# Designing a minibinder against a Bacteroidota Rieske protein

The target is a Rieske domain-containing protein from Bacteroidota.

Target sequence: MKKLSLLLVLLLLLGCNKSDDNNNCNFLLNVGVNLTVNINLPQFSQLQFANNPVRVEGQGNEGLILIRGIGDNILAWDGADPNHSPGPCSALQLNGIDAECGCDDGNIYNLVTGQLVSQTNQPCTLKPYRVESLGNNTFLVTN

Starting binder sequence: DELDKKAVKKLTNVELQAKYLNRLEVLEEARKSGADPEIIKAIEEYVKMYKEEFEERERNGNQ

Predicted complex (target, then binder):
């Protein structure tokens, strides 16, 4: 019993190995984000369906991009290209489930994974925000 | 710079206002947090681009 319990505790410690290490990705600022999203409202209603992203202006570095991904989860990304300084052209433009930088650098990201999918050899992935379900088709997006 | 100006001119008046106000908030937070001076300068230049577009639209709408 004691040896089995010690092994279980050790396994739990090993399970906490996720890394948020983006040390080479310091272009975007940690600005405050606090957005309540009700997907029954017209602005957000596309989030009732998977793979239909919605852009929200007024928060983050260049707004936010919201998408319902795999498993019915809502994901939130900063709307700025993470691989260079924010600016008007660096606001990501939606193209289906991809987001493209408008600065002619060729950077394209998958909105379901946050990963670079262009062949531009850039180190940074999309900047995520936390999304919590509040029930009743309402979600809280924070950092 | 040319792409930045093109991007700004494509905005509707509502979008332009939202982006301008957001850039002002980002600028204030960057100054308070002691962000890299080069980043602050870049944000200031983008604020200026939005402000100049506002002013141009005001002149065209009043003439």
């Amino acid at each position: 019993m004691k040896k089995l319990s010690l092994l279980l505790v050790l396994l739990l410690l090993l399970g906490c190995n996720k890394s948020d290490d983006n040390n080479n990705c310091n272009f975007l600022l940690n600005v405050g984000v606090n957005l309540t999203v009700n997907i029954n409202l017209p602005q957000f209603s596309q989030l009732q369906f998977a793979n239909n992203p919605v852009r929200v202006e007024g928060q983050g570095n260049e707004g936010l991009i919201l998408i319902r991904g795999i498993g019915d989860n809502i994901l939130a990304w900063d709307g700025a290209d993470p691989n260079h300084s924010p600016g008007p052209c660096s606001a990501l433009q939606l193209n289906g489930i991809d987001a493209e930088c408008g600065c002619d650098d060729g950077n394209i990201y998958n909105l379901v994974t946050g990963q670079l999918v262009s062949q531009t050899n850039q180190p940074c992935t999309l900047k995520p925000y936390r999304v919590e379900s509040l029930g009743n088709n309402t979600f809280l997006v924070t950092n | 710079d040319e792409l930045d100006k093109k991007a700004v001119k494509k905005l509707t008046n509502v979008e332009l206002q939202a982006k301008y106000l957001n850039r002002l908030e980002v600028l204030e937070e960057a100054r308070k947090s002691g962000a890299d001076p080069e980043i602050i300068k870049a944000i200031e230049e983008y604020v200026k681009m939005y402000k100049e577009e506002f002013e141009e639209r005001e002149r065209n709408g009043n003439q």

All structures and outcomes described here are computed predictions, and none has been checked by experiment.

## Helix 2 and the region around target E57

Trial 1 makes K19R/K32R, which is predicted to boost binding greatly and becomes the running best. The starting design cannot be placed reliably on the target, but this one can. Binder R19, on helix 2, lies against target E57 and forms salt bridges with target E57 and E62, despite the positive target R55 nearby. Binder R32 makes no lasting contact. Arginine's reach across the acidic pair is the likelier source of the gain, though the changes are not tested separately.

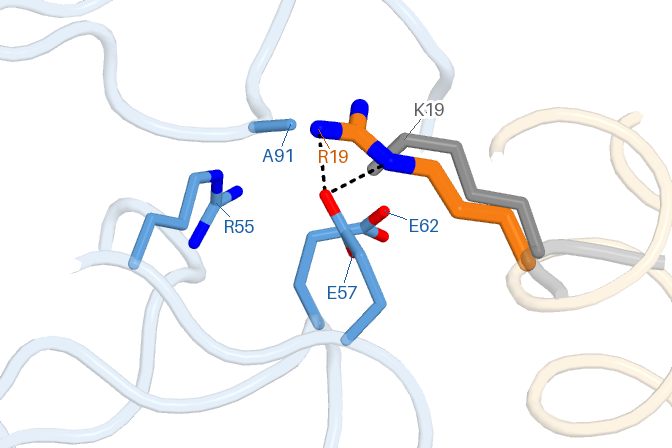
K19R near target R55, E57, E62 and A91, with the old side chain in gray, the new one in orange and target residues in blue. In every panel, a dashed line is a polar contact in that particular model; only those that persist from model to model count as bonds in the text.

Trial 2, E15K, is predicted to be harmless but no help, and is not kept. Binder E15 sits near the like-charged target E57, and the lysine only grazes that residue. Removing the apparent repulsion seems to matter little here.

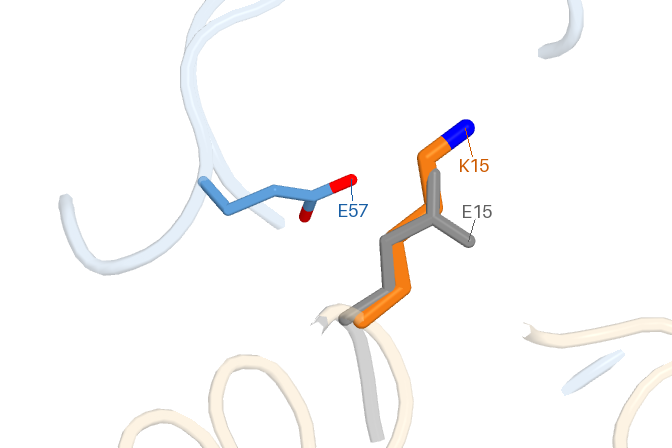
E15K beside target E57.

Trial 3, L3R/R19L, is predicted to impair binding severely and is dropped. Binder L3 in the running best rests on target C103 and D104, while binder R19 supplies its salt bridges. The variant has no reliable placement. Leucine cannot pair with the target's acids, a plausible cause, but putting a charge at position 3 may also hurt.

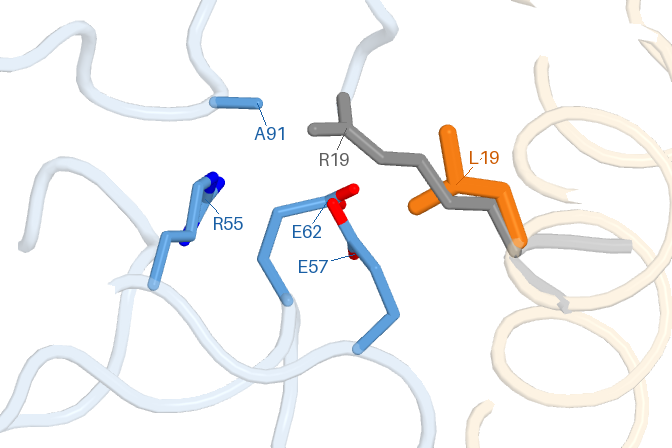
R19L overlaid on the earlier design's pose, with target R55, E57, E62 and A91.

## The target loops around L29, E62 and P88

Trial 4 makes L3A/E29W, and the modelled interface deteriorates, so neither change stays. The shorter binder A3 meets target C89 instead of C103 and D104. Binder W29 keeps the glutamate's contact with target V31 and adds target N30. Elsewhere, binder V26, I39 and I43 lose target N61, F27 and P86, respectively, which suggests that the helices sit less snugly.

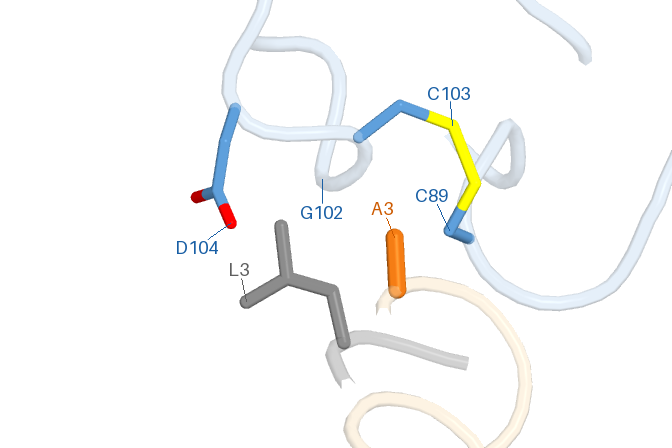
L3A with target C89, G102, C103 and D104.

Trial 5, R19K/R23Q, is predicted to be very harmful and is discarded. Binder K19 retains the salt bridges to target E57 and E62. Binder Q23, however, trades arginine's salt bridge to target E62 and hydrogen bond to the target N61 backbone for a bond to the target P86 backbone. Binder Y46 also parts from target E62, and binder M49 from target P88. A looser network around E62 may explain the loss.

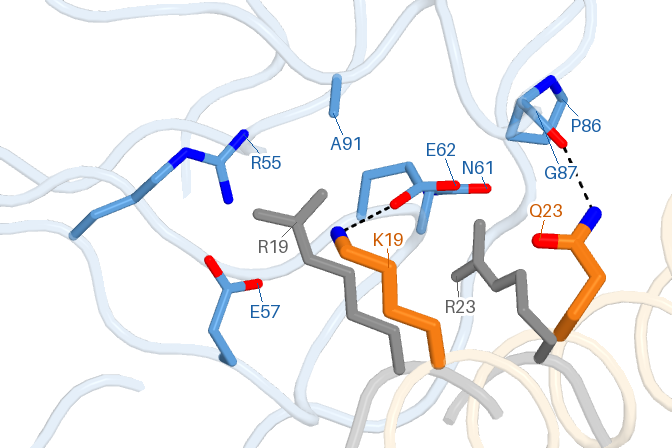
R19K/R23Q among target R55, E57, N61, E62 and P86.

In trial 6, A35L/I39F is predicted to diminish binding sharply, and the running best stands. Binder A35, in a loop, brushes target L29, whereas the leucine finds no consistent partner. On helix 3, binder F39 meets target L29 where the isoleucine met target F27. New hydrogen bonds form elsewhere, but binder V26 and I43 lose target N61 and P86. The added bulk may displace the binder.

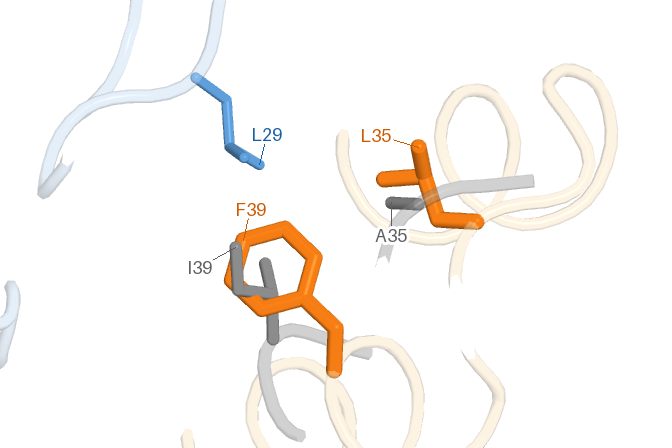
A35L/I39F near target L29, with the old binder overlaid on the new pose.

Trial 7, A30W, is predicted to be very harmful and is set aside. Binder A30 just reaches target L29, while the tryptophan only skims target N30 and V31. Binder V26, I39 and I43 lose the same contacts as in trial 4, although binder Y46 and Y50 gain hydrogen bonds. This single change suggests that position 30 cannot hold a large ring without unseating its neighbours.

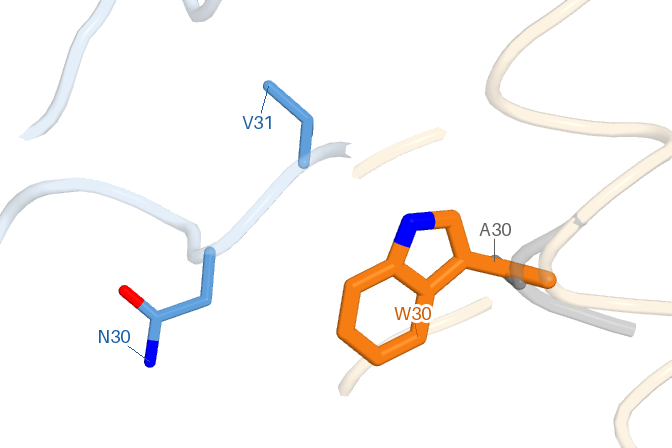
A30W near target N30 and V31, with the old binder overlaid on the new pose.

With trial 8, R23K, the modelled interface improves, and the change joins the running best. Like the arginine, binder K23 hydrogen-bonds to the target N61 backbone and forms a salt bridge with target E62. Binder A30 now settles against target L29. The slimmer cation may allow a closer fit, though its own contacts do not explain the gain.

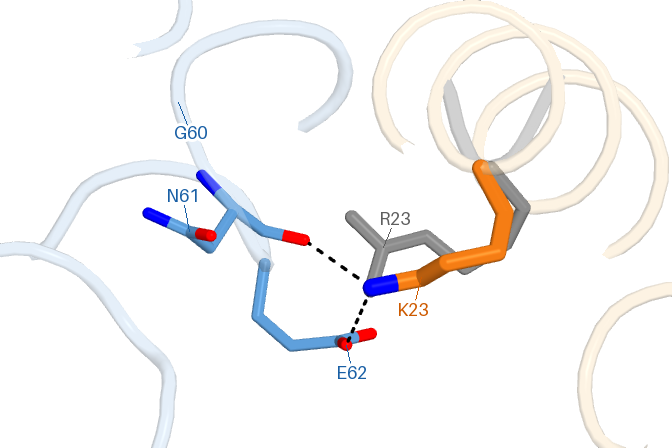
R23K with target G60, N61 and E62.

Trial 9, R19K/M49L, is predicted to impair binding and is not kept. Binder R19 in the running best both pairs with target E57 and lies against it. The lysine forms salt bridges with target E57 and E62 but loses that packing. Binder L49 touches target P88 as the methionine does. Arginine's flat end group may offer more than charge, but M49L could share the blame.

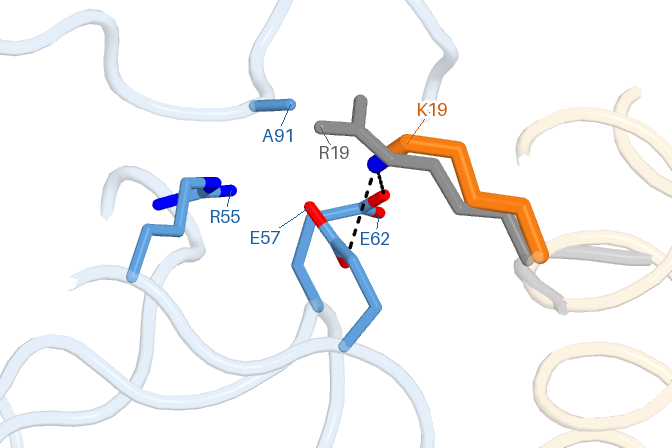
R19K with target R55, E57, E62 and A91.

## Helices 1 and 3 and the region around target P88

Trial 10 makes Y50W, and the modelled interface deteriorates markedly, so tyrosine stays. Binder Y50 rests on target P88, whereas the tryptophan makes only glancing contact with target P88 and E62. The larger ring probably fits poorly beside the proline.

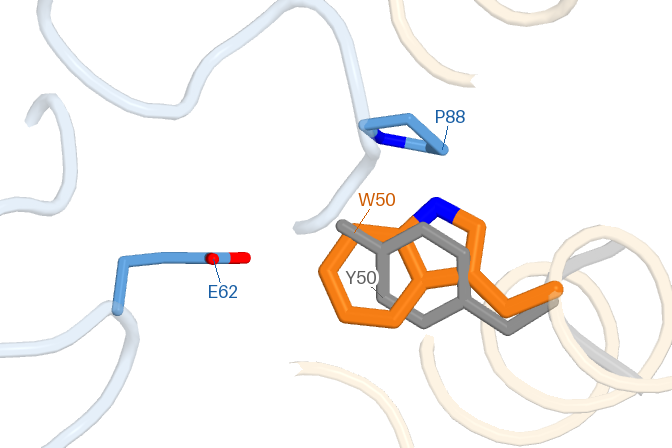
Y50W beside target E62 and P88.

Trial 11, K48E, is predicted to leave binding about the same and is not carried forward. Neither side chain at this helix 3 position engages the target consistently, which likely explains why the charge reversal is tolerated.

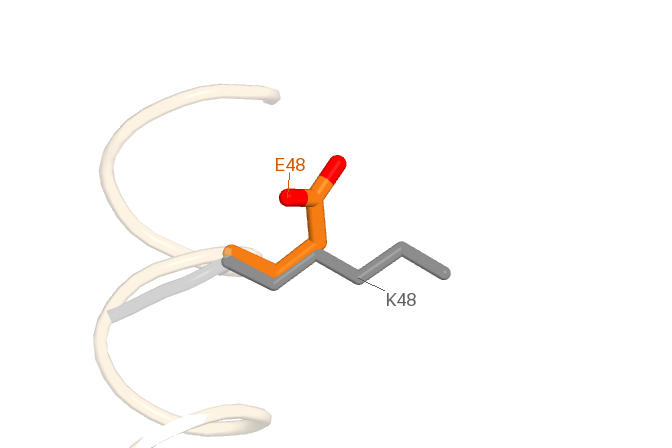
K48E, with no target residue near enough to be drawn.

In trial 12, D4L/K23S is predicted to diminish binding greatly and is dropped. Binder D4 sits against target P88 and C89 and hydrogen-bonds to the C89 backbone, while binder K23 links target N61 and E62. The variant has no dependable docked position. Leucine's side chain cannot hydrogen-bond, and serine is short and uncharged, so polar anchors on separate helices are probably lost together.

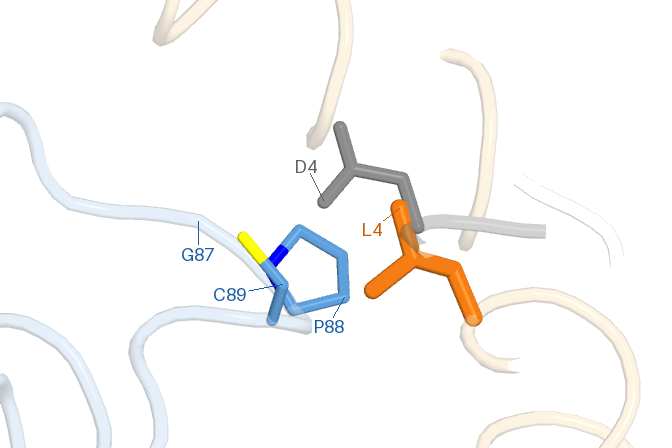
D4L with target G87, P88 and C89.

Trial 13, D4E/R19E/V26S/Y50L, is predicted to be very harmful and is discarded. In the running best, binder D4 and Y50 meet the target P88 region, binder R19 pairs with target E57, and binder V26 lies on target V31 and N61. The variant cannot be placed with confidence. A glutamate facing target E57 is an obvious suspect, but any of these changes could contribute.

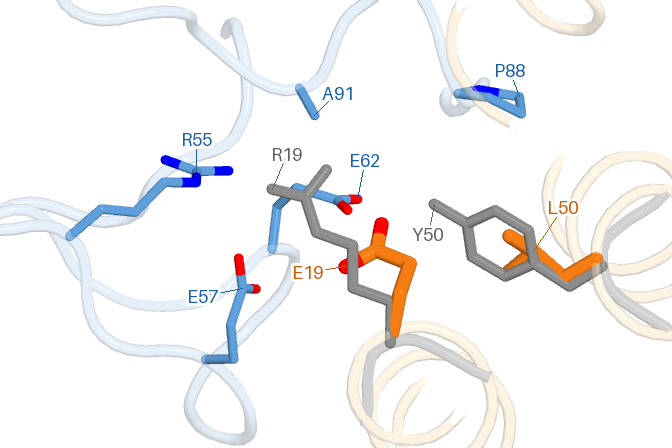
R19E and Y50L overlaid on the earlier design's pose, near target R55, E57, E62 and P88.

## The surfaces around target V31, G60 and G102

Trial 14, E25W/A30G, is predicted to be roughly neutral, leaving the running best unchanged. Binder W25 reaches target V31 and G32, where the glutamate has no stable contact. Binder G30, lacking alanine's methyl group, hardly meets target L29, and binder V26 loses target V31. The gains and losses may cancel.

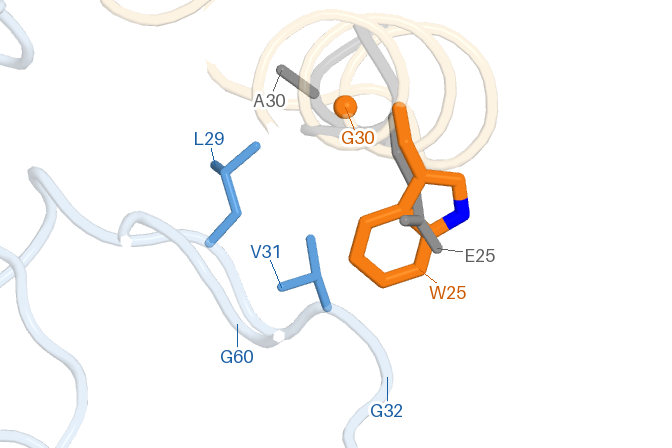
E25W/A30G with target L29, V31, G32 and G60.

Trial 15, A7W/E15K/A18I/F54I, is predicted to improve binding, and all four changes enter the running best. Binder A7 contacts only target P88, but W7 spreads over target P88, C89, Q93 and G102 and hydrogen-bonds to the G102 backbone. Binder I18 presses against target E57, which the alanine scarcely reaches. Binder K15 only grazes target E57, position 54 has no lasting contact before or after, and binder Y50 loses target P88. The added packing makes W7 and I18 the likeliest contributors, though neither is isolated.

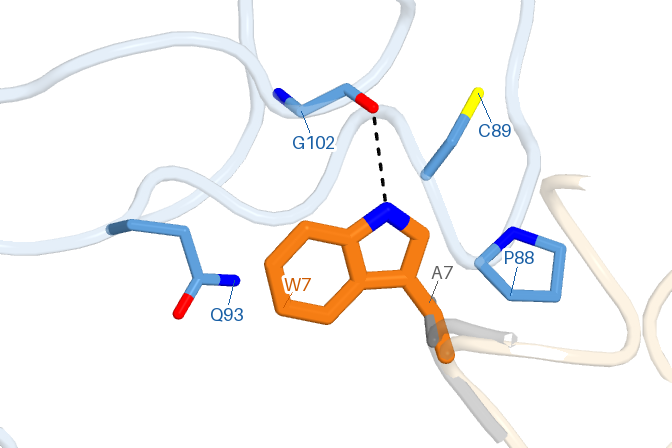
A7W with target P88, C89, Q93 and G102.

Trial 16 makes N22Y/I43F, and the modelled interface deteriorates, so the pair is dropped. Binder Y22 keeps asparagine's hydrogen bond to the target G60 backbone and extends its packing from target G58 to Q59 and G60. Binder F43 retains target P86 and adds target L29. However, binder I18 loses target E57, and binder V26 loses target L29 and N61. The rings seem to gain contact at the expense of other helix 2 residues.

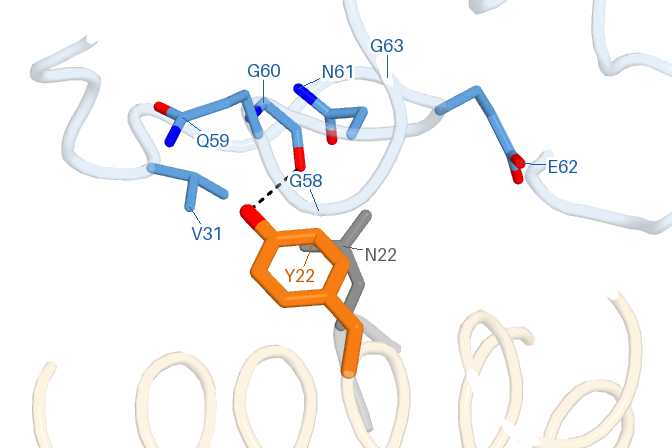
N22Y with target V31 and the stretch from G58 to G63.

Trial 17, K15P/N22Y/V26T/E29D, is predicted to impair binding severely and is not kept. Binder Y22 again holds the target G60 backbone, but binder T26 only brushes target L29 and V31, where valine fits closely. The shortened binder D29 loses target V31, and binder W7 and Y46 lose target P88 and P86, respectively. Binder P15, like the lysine, hardly meets target E57, but proline may distort helix 2 and compound the weaker packing.

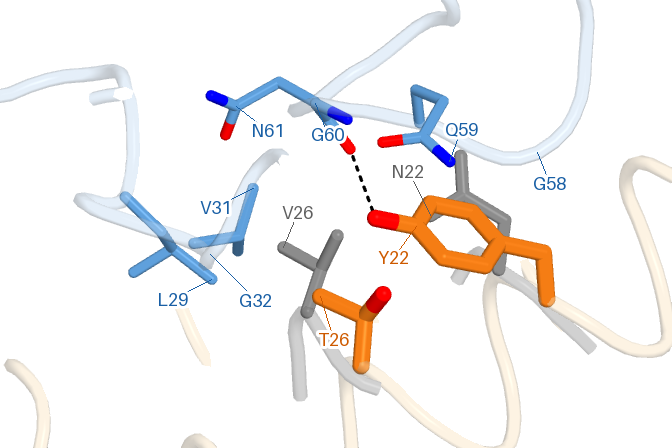
N22Y and V26T with target L29, V31 and the stretch from G58 to N61.

In trial 18, W7A/K23S is predicted to diminish binding, and the running best stands. Binder A7 retains target P88 and C89 but loses target Q93 and G102. Binder S23 makes neither of the lysine's bonds to target N61 and E62. As in trial 5, binder Y46 parts from target E62 and binder M49 from target P88, hinting that a cation at position 23 helps seat helix 3. Either change could account for the decline.

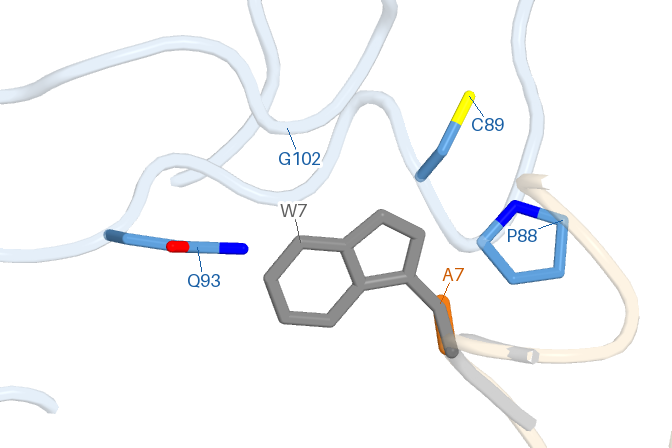
W7A with target P88, C89, Q93 and G102.

## What the target wants from a binder

The best design overall comes from trial 15 and carries A7W/E15K/A18I/K19R/R23K/K32R/F54I. Its interface is modelled with confidence, and it is predicted to bind far better than the starting design.

Final binder sequence: DELDKKWVKKLTNVKLQIRYLNKLEVLEEARRSGADPEIIKAIEEYVKMYKEEIEERERNGNQ

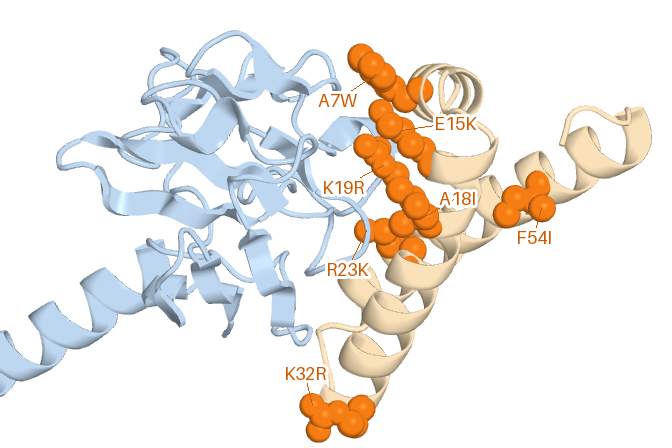
The final complex, with the target in pale blue, the binder in pale orange and side chains that differ from the start as orange spheres.

The predictions favor long, positive side chains facing the target's acidic loop: arginine at binder position 19 for target E57, and lysine at position 23 for target E62 and the N61 backbone. Around them, binder I18 covers target E57, binder N22 bonds to the target G60 backbone, and binder Y46 bonds to target E62 while lying along target P86 to P88.

Around target P88 and C89, the favored surface is mostly hydrophobic, made of binder L3, W7, V8 and M49. It is secured by hydrogen bonds from binder D4 and W7 to the backbones of target C89 and G102. Modest nonpolar side chains suit binder positions 26, 30, 39 and 43, which face target F27, L29, V31 and P86, with binder E29 also resting on target V31.

The predictions argue most directly against tryptophan at binder positions 30 and 50. Combined changes also caution against removing the positive charge at 19 or 23, adding aromatic bulk at 22, 39 or 43, and putting proline in helix 2. Charge reversals at 15 and 48 make little predicted difference. A larger side chain appears worthwhile only where it reaches new target surface while leaving the main contacts in place.